# Point mutations in a minibinder against a DUF768 protein

The binder covered a surface of helices and loops on a DUF768 domain-containing protein from the Rhizobium/Agrobacterium group. Two target loops presented hydrophobic side chains and exposed backbone, while the neighbouring helices contributed several glutamates. The 64-residue minibinder met this surface with two helices and the loop between them. All structures and binding effects described here were computed, and none was measured.

Target sequence: MSTDLTRIRNAGWTLWDPIGLKDGAQPPEEAVDEYDSYLLQVIDMLRHGEPVEMAIDFLMEIESEHMALGPQPDARDRATETVEALQELA

Starting binder sequence: SLTHKERVASLFAEVQALALQRFEAAKGNSEDKYRHRKLLRRLKSAADAGDIADQKQVKKLLKQ

Each variant carried one binder mutation and was compared with its parent, the best design up to that point.

## K44R

With K44R introduced, the predicted affinity of the binder for the target fell. Lys44, on binder helix 2, had only grazed target Glu65, His66 and Ala68. Arginine keeps the positive charge but ends in a broader group. The variant could not be placed reliably on the target, and such light contacts did not explain the loss.

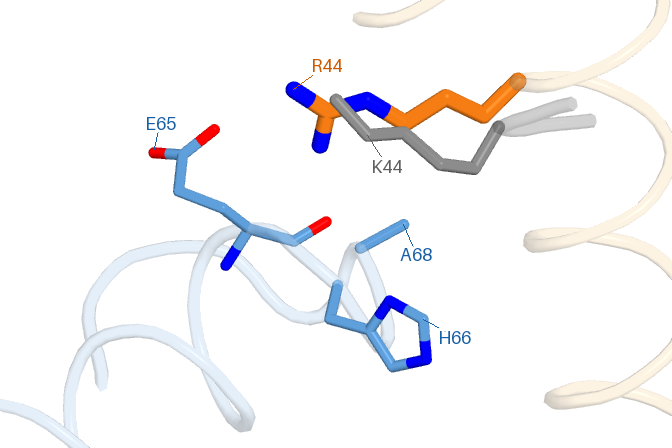
K44R overlaid on the parent's pose near target Glu65, His66 and Ala68, with the old side chain gray, the new one orange and target residues blue. Each close-up shows one of several predicted models, with close polar atoms joined by dashes; some don't hold up in repeat predictions, and the text doesn't count them.

## Q16R

With Q16R in place, the target was predicted to be engaged less well than by the parent. Gln16, on binder helix 1, had hydrogen-bonded to the backbone of target Ala68. No dependable pose emerged for the variant, but the longer, charged arginine may have been unable to reproduce that bond's geometry.

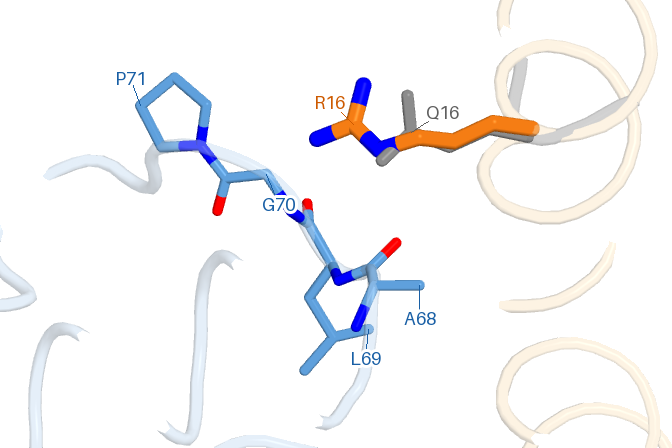
Q16R laid onto the parent's pose beside target Ala68, Leu69, Gly70 and Pro71.

## S30D

According to the structural model, S30D decreased binding. Ser30, on binder helix 2, had hydrogen-bonded to the backbone of target Leu21 and rested against Pro28. The variant's placement was uncertain. Aspartate is larger, charged and lacks serine's hydroxyl donor, any of which could be awkward so near the target backbone.

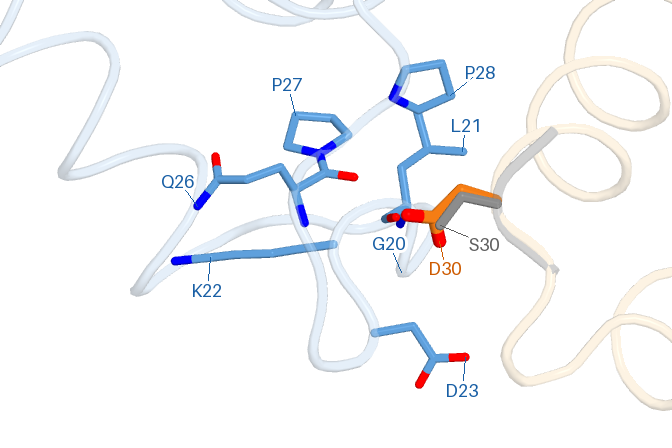
S30D superimposed on the parent's pose, with target Leu21, Asp23, Gln26 and Pro28 among the residues drawn.

## L40V

Modelled affinity dropped when L40V was introduced. Leu40, on binder helix 2, had packed against target Ala68 and Leu69. Valine is shorter and less favorable in a helix, so lost reach or a less stable helix were plausible causes, though no trustworthy pose was available to check them.

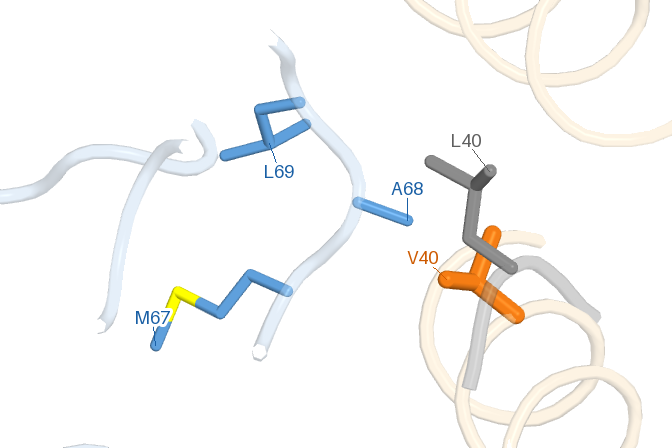
L40V beside target Met67, Ala68 and Leu69.

## N29Y

The N29Y variant was expected to engage the target worse than the parent did. Asn29 lay in the binder's connecting loop and had no consistent contact with the target. The tyrosine variant had no well-defined binding position, and the contacts left the result unexplained.

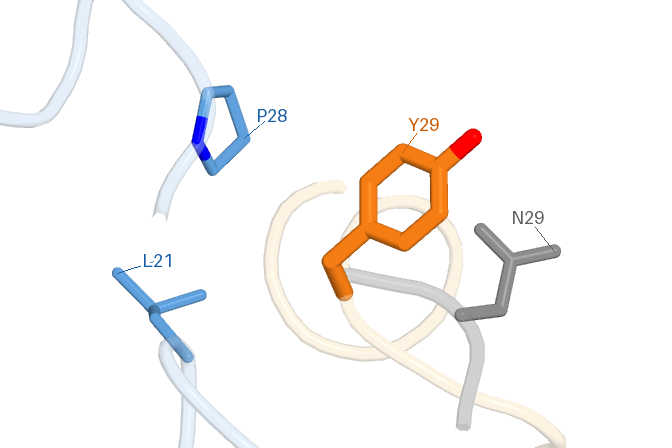
N29Y overlaid on the parent's pose near target Leu21 and Pro28.

## K33S

The model indicated that K33S weakened binding. Lys33, on binder helix 2, had formed a salt bridge with target Asp23 and a hydrogen bond to the backbone of Gly20. The variant's pose was unresolved, but serine was probably too short for those bonds and offered little nonpolar surface in exchange.

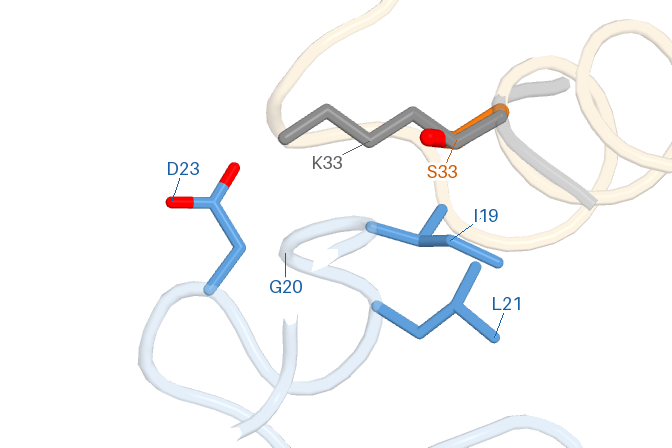
K33S laid onto the parent's pose beside target Ile19, Gly20, Leu21 and Asp23.

## K33F

With K33F introduced, computed affinity declined. Phenylalanine could make neither of binder Lys33's polar links to target Gly20 and Asp23. Its rigid ring may also have been too bulky beside this loop, although the complex was too uncertain to show that.

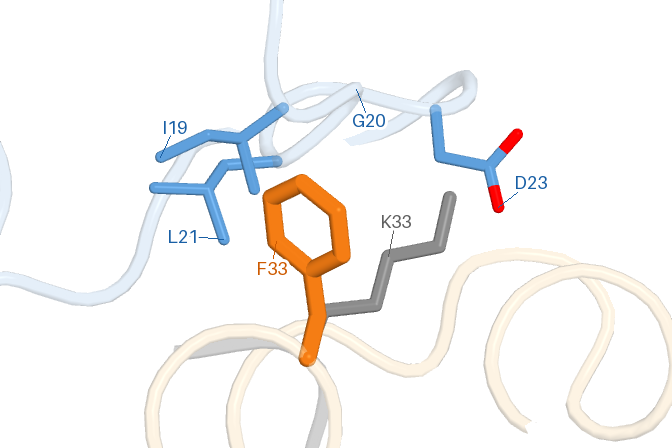
K33F superimposed on the parent's pose near target Ile19, Gly20, Leu21 and Asp23.

## E31V

With E31V in place, the modelled binder engaged the target about as well as the parent. Glu31, on binder helix 2, only brushed target Pro28, and valine did the same, suggesting a peripheral position. Elsewhere, binder Arg37 lost its packing against target Met67. The mutation was not kept.

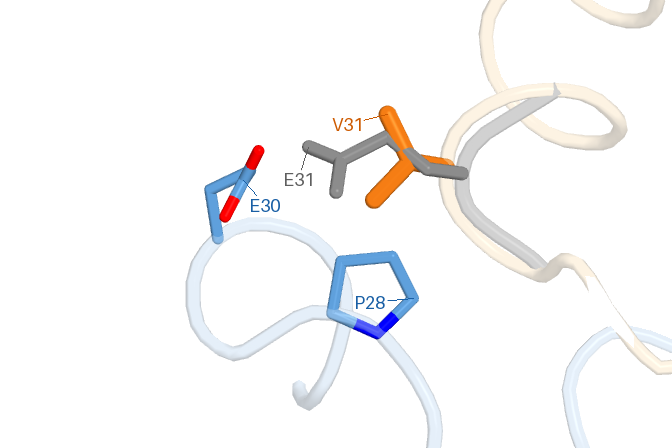
E31V next to target Pro28 and Glu30.

## Y34F

In the structural model, Y34F left binding essentially unaffected. Tyr34, on binder helix 2, had lain against target Leu21, Glu30 and Ala31 and hydrogen-bonded to target Glu34. Phenylalanine lost that bond but packed against all four residues, which suggested that the ring mattered more than the hydroxyl. Binder Arg37 again lost contact with target Met67. The starting design remained the parent.

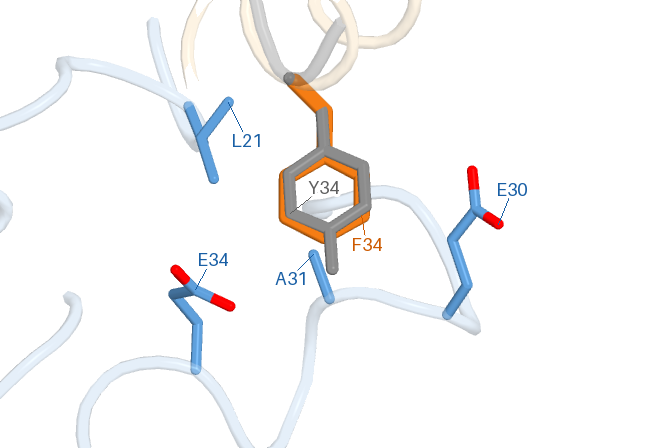
Binder mutation Y34F among target Leu21, Glu30, Ala31 and Glu34.

## F23M

With F23M introduced, predicted affinity rose sharply. Phe23, on binder helix 1, had packed against target Ile19 and Leu69, whereas methionine retained only Leu69. The gains appeared on helix 2: binder Lys33 packed against target Leu21, binder Arg37 hydrogen-bonded to the backbone of target Met67, and binder Lys38 formed a salt bridge with target Glu30.

Replacing a rigid ring with a flexible hydrophobic chain may have let the neighbouring helix settle more favorably, even though the mutated residue itself touched less of the target. The F23M variant became the parent.

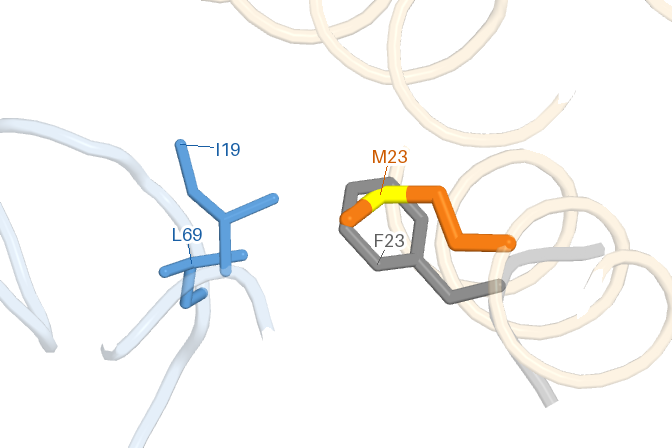
F23M beside target Ile19 and Leu69.

## Y34E

With Y34E in place, predicted engagement of the target was far worse than the parent's. Binder Tyr34 had packed against target Leu21, Glu30, Ala31 and Glu34, with a hydrogen bond to the last. The variant gave no reliable pose. The mutation removed the ring and probably brought a negative charge close to two target glutamates, adding repulsion to lost packing.

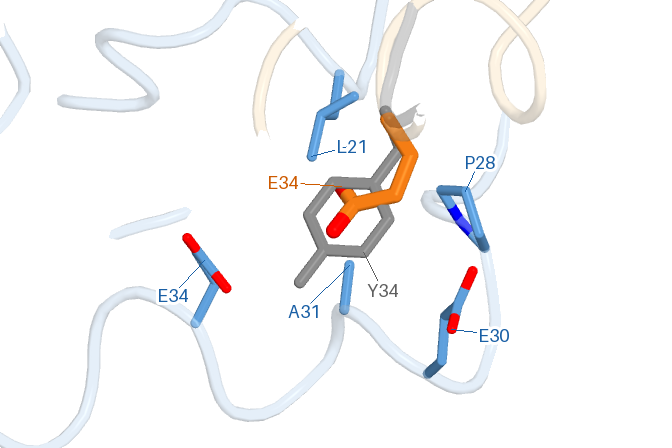
Binder mutation Y34E overlaid on the parent's pose among target Leu21, Pro28, Glu30, Ala31 and Glu34.

## R37Y

According to the model, R37Y increased binding. Arg37, on binder helix 2, had packed against target Ile19 and Met67, formed a salt bridge with target Glu34 and hydrogen-bonded to the Met67 backbone. Tyrosine gave up both polar links and packed against all three residues.

Elsewhere, binder Ser30 and Arg41 gained hydrogen bonds to the backbones of target Gln26 and His66, respectively, and binder Leu40 picked up packing against target Leu69. A broad ring appeared to suit this partly hydrophobic patch well enough to offset the lost salt bridge. The mutation was carried forward, making F23M/R37Y the parent.

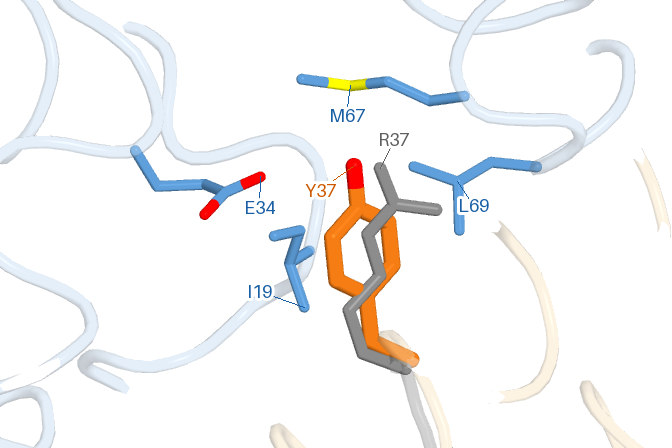
R37Y among target Ile19, Glu34, Met67 and Leu69.

## E31K

Computed affinity held about steady with E31K. Where binder Glu31 had only skimmed target Pro28, lysine packed against it and formed a salt bridge with target Glu30. However, binder Ser30 lost its hydrogen bond to the backbone of target Gln26. The changes may have cancelled, or a salt bridge at the rim may have been worth little. The parent was retained.

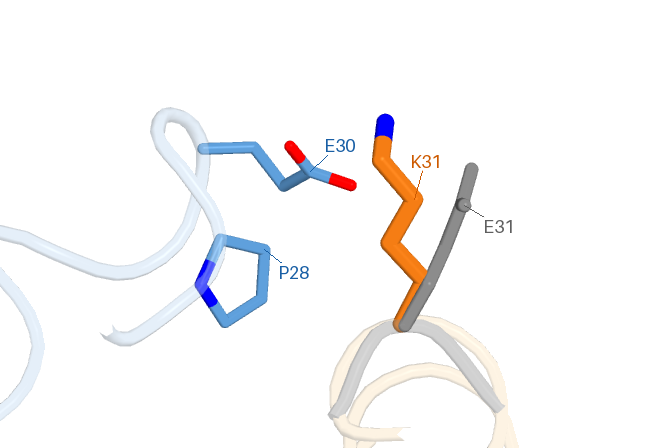
E31K next to target Pro28 and Glu30.

## Y37L

The Y37L variant was predicted to engage the target far less well than the parent. Binder Tyr37 had spanned target Ile19, Glu34 and Met67, but leucine reached only Ile19. Binder Arg41 also lost its hydrogen bonds to target His66 and its packing against Met67.

New contacts from binder Met23 to target Ile19 and from binder Lys44 to target Glu65 did not compensate. Since arginine and tyrosine had both extended to Met67, the position seemed to require reach that hydrophobicity alone could not replace.

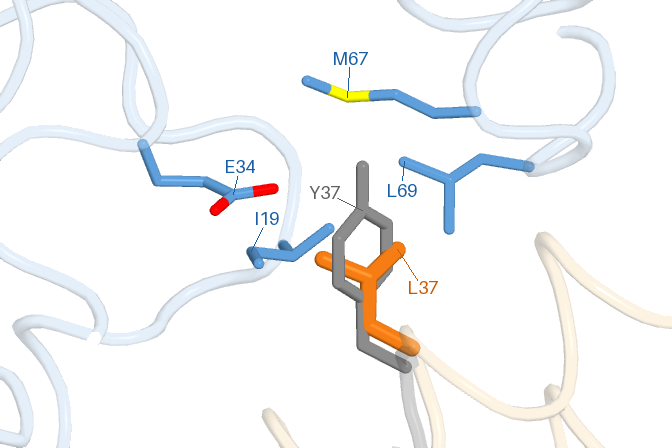
Y37L among target Ile19, Glu34, Met67 and Leu69.

## Y34Q

The structural model showed reduced binding for Y34Q. In place of binder Tyr34's packing and hydrogen bond, glutamine made only glancing contact with target Leu21, Pro28, Glu30, Ala31 and Glu34. Binder Ser30 also lost its bond to the backbone of target Gln26. A flexible polar side chain appeared to be a poor substitute for the ring, even without a negative charge.

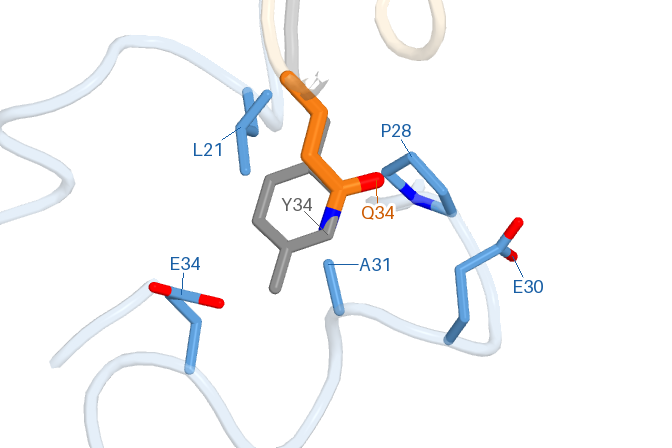
Binder mutation Y34Q near target Leu21, Pro28, Glu30, Ala31 and Glu34.

## L20F

With L20F introduced, predicted affinity stayed about level. Leu20, on binder helix 1, had rested against target Leu69. Phenylalanine did likewise, while binder Met23 lost its own contact with that residue. The larger side chain may simply have redistributed the packing, and it was not adopted.

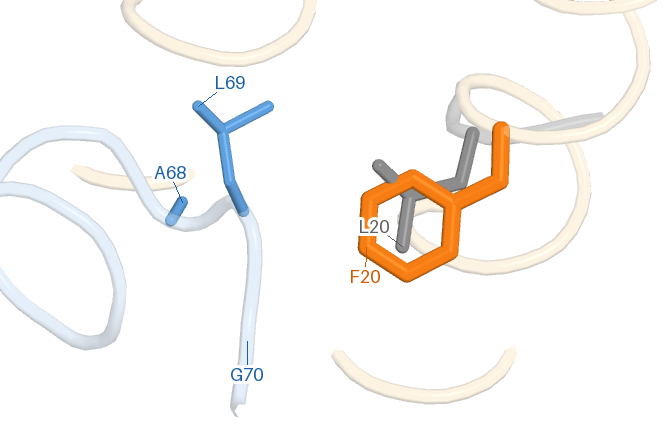
L20F beside target Ala68, Leu69 and Gly70.

## K33V

With K33V in place, the target was expected to be bound about as well as by the parent. Binder Lys33 had packed against target Gly20 and Leu21, hydrogen-bonded to the Gly20 backbone and paired with Asp23. Valine kept only the Leu21 packing, so the polar links appeared dispensable here.

A compact hydrophobic group may have fitted where serine offered too little and phenylalanine too much. Those mutations were made in the starting design, however, so the different parent could also have mattered. Lysine was retained.

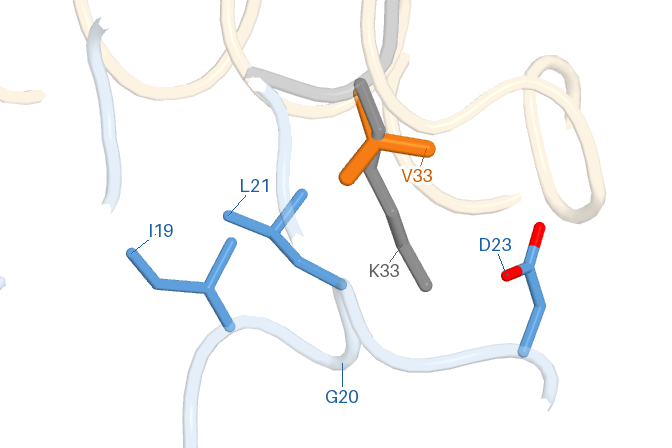
K33V beside target Ile19, Gly20, Leu21 and Asp23.

## F12V

According to the model, F12V greatly decreased binding. Phe12, on binder helix 1, had packed against target Ala68, while valine made no lasting contact. Binder Leu40 lost its packing against target Leu69, binder Tyr37 gained contact with that leucine, and binder Glu31 came close to the like-charged target Glu30. These scattered changes suggested that the large ring had helped to hold the binder's orientation.

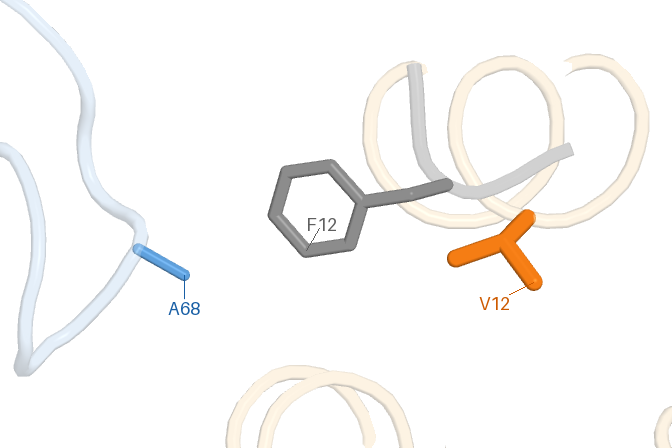
F12V next to target Ala68.

## Y34F revisited

Predicted affinity was little changed when Y34F was introduced into the F23M/R37Y parent. Binder Phe34 lost tyrosine's hydrogen bond to target Glu34, kept the packing against target Leu21, Glu30, Ala31 and Glu34, and added Pro28. As in the starting design, the hydroxyl seemed optional. The parent was kept.

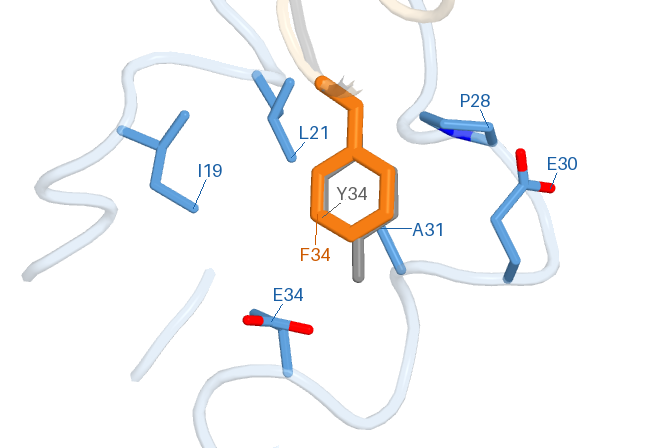
Binder mutation Y34F among target Ile19, Leu21, Pro28, Glu30, Ala31 and Glu34.

## The resulting design and the target's preferences

The best design overall was F23M/R37Y, which had a confidently modelled interface and was predicted to bind far better than the starting design.

Final binder sequence: SLTHKERVASLFAEVQALALQRMEAAKGNSEDKYRHYKLLRRLKSAADAGDIADQKQVKKLLKQ

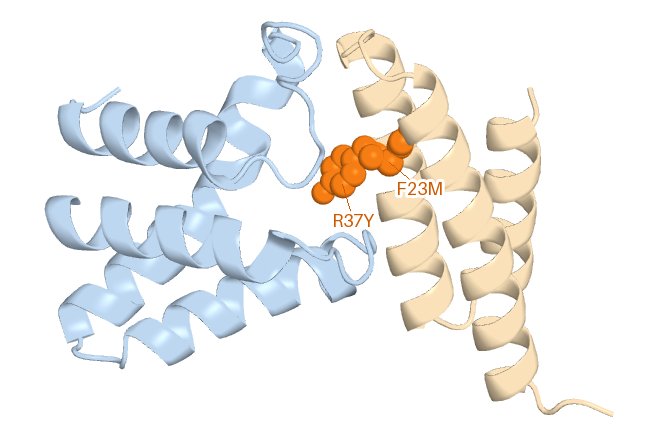
The whole final complex, with the target pale blue, the binder pale orange and the side chains changed by F23M/R37Y as orange spheres.

On binder helix 1, the predictions favored close coverage of target Ala68 and Leu69. This came from a large hydrophobic residue at position 12, glutamine at 16 to bond with the target backbone, leucine or phenylalanine at 20, and flexible methionine at 23.

On helix 2, they favored aromatic rings at binder positions 34 and 37: tyrosine or phenylalanine at 34, and tyrosine at 37 to span target Ile19, Glu34 and Met67. Around these, small polar Ser30, hydrophobic Leu40 and positively charged Arg41 supported the binder's interface, although Arg41 was never mutated. Binder position 33 accepted lysine or valine in the final background, and position 31 tolerated changes of charge.

The predictions argued against shortening the binder side chains at 12, 37 or 40, replacing the ring at 34 with a polar or especially an acidic chain, and placing aspartate at 30. Arginine at 16 or 44, tyrosine at 29, and serine or phenylalanine at 33 were also disfavored in the starting design. Although the target surface was acidic, the predictions generally favored well-fitted packing over additional salt bridges.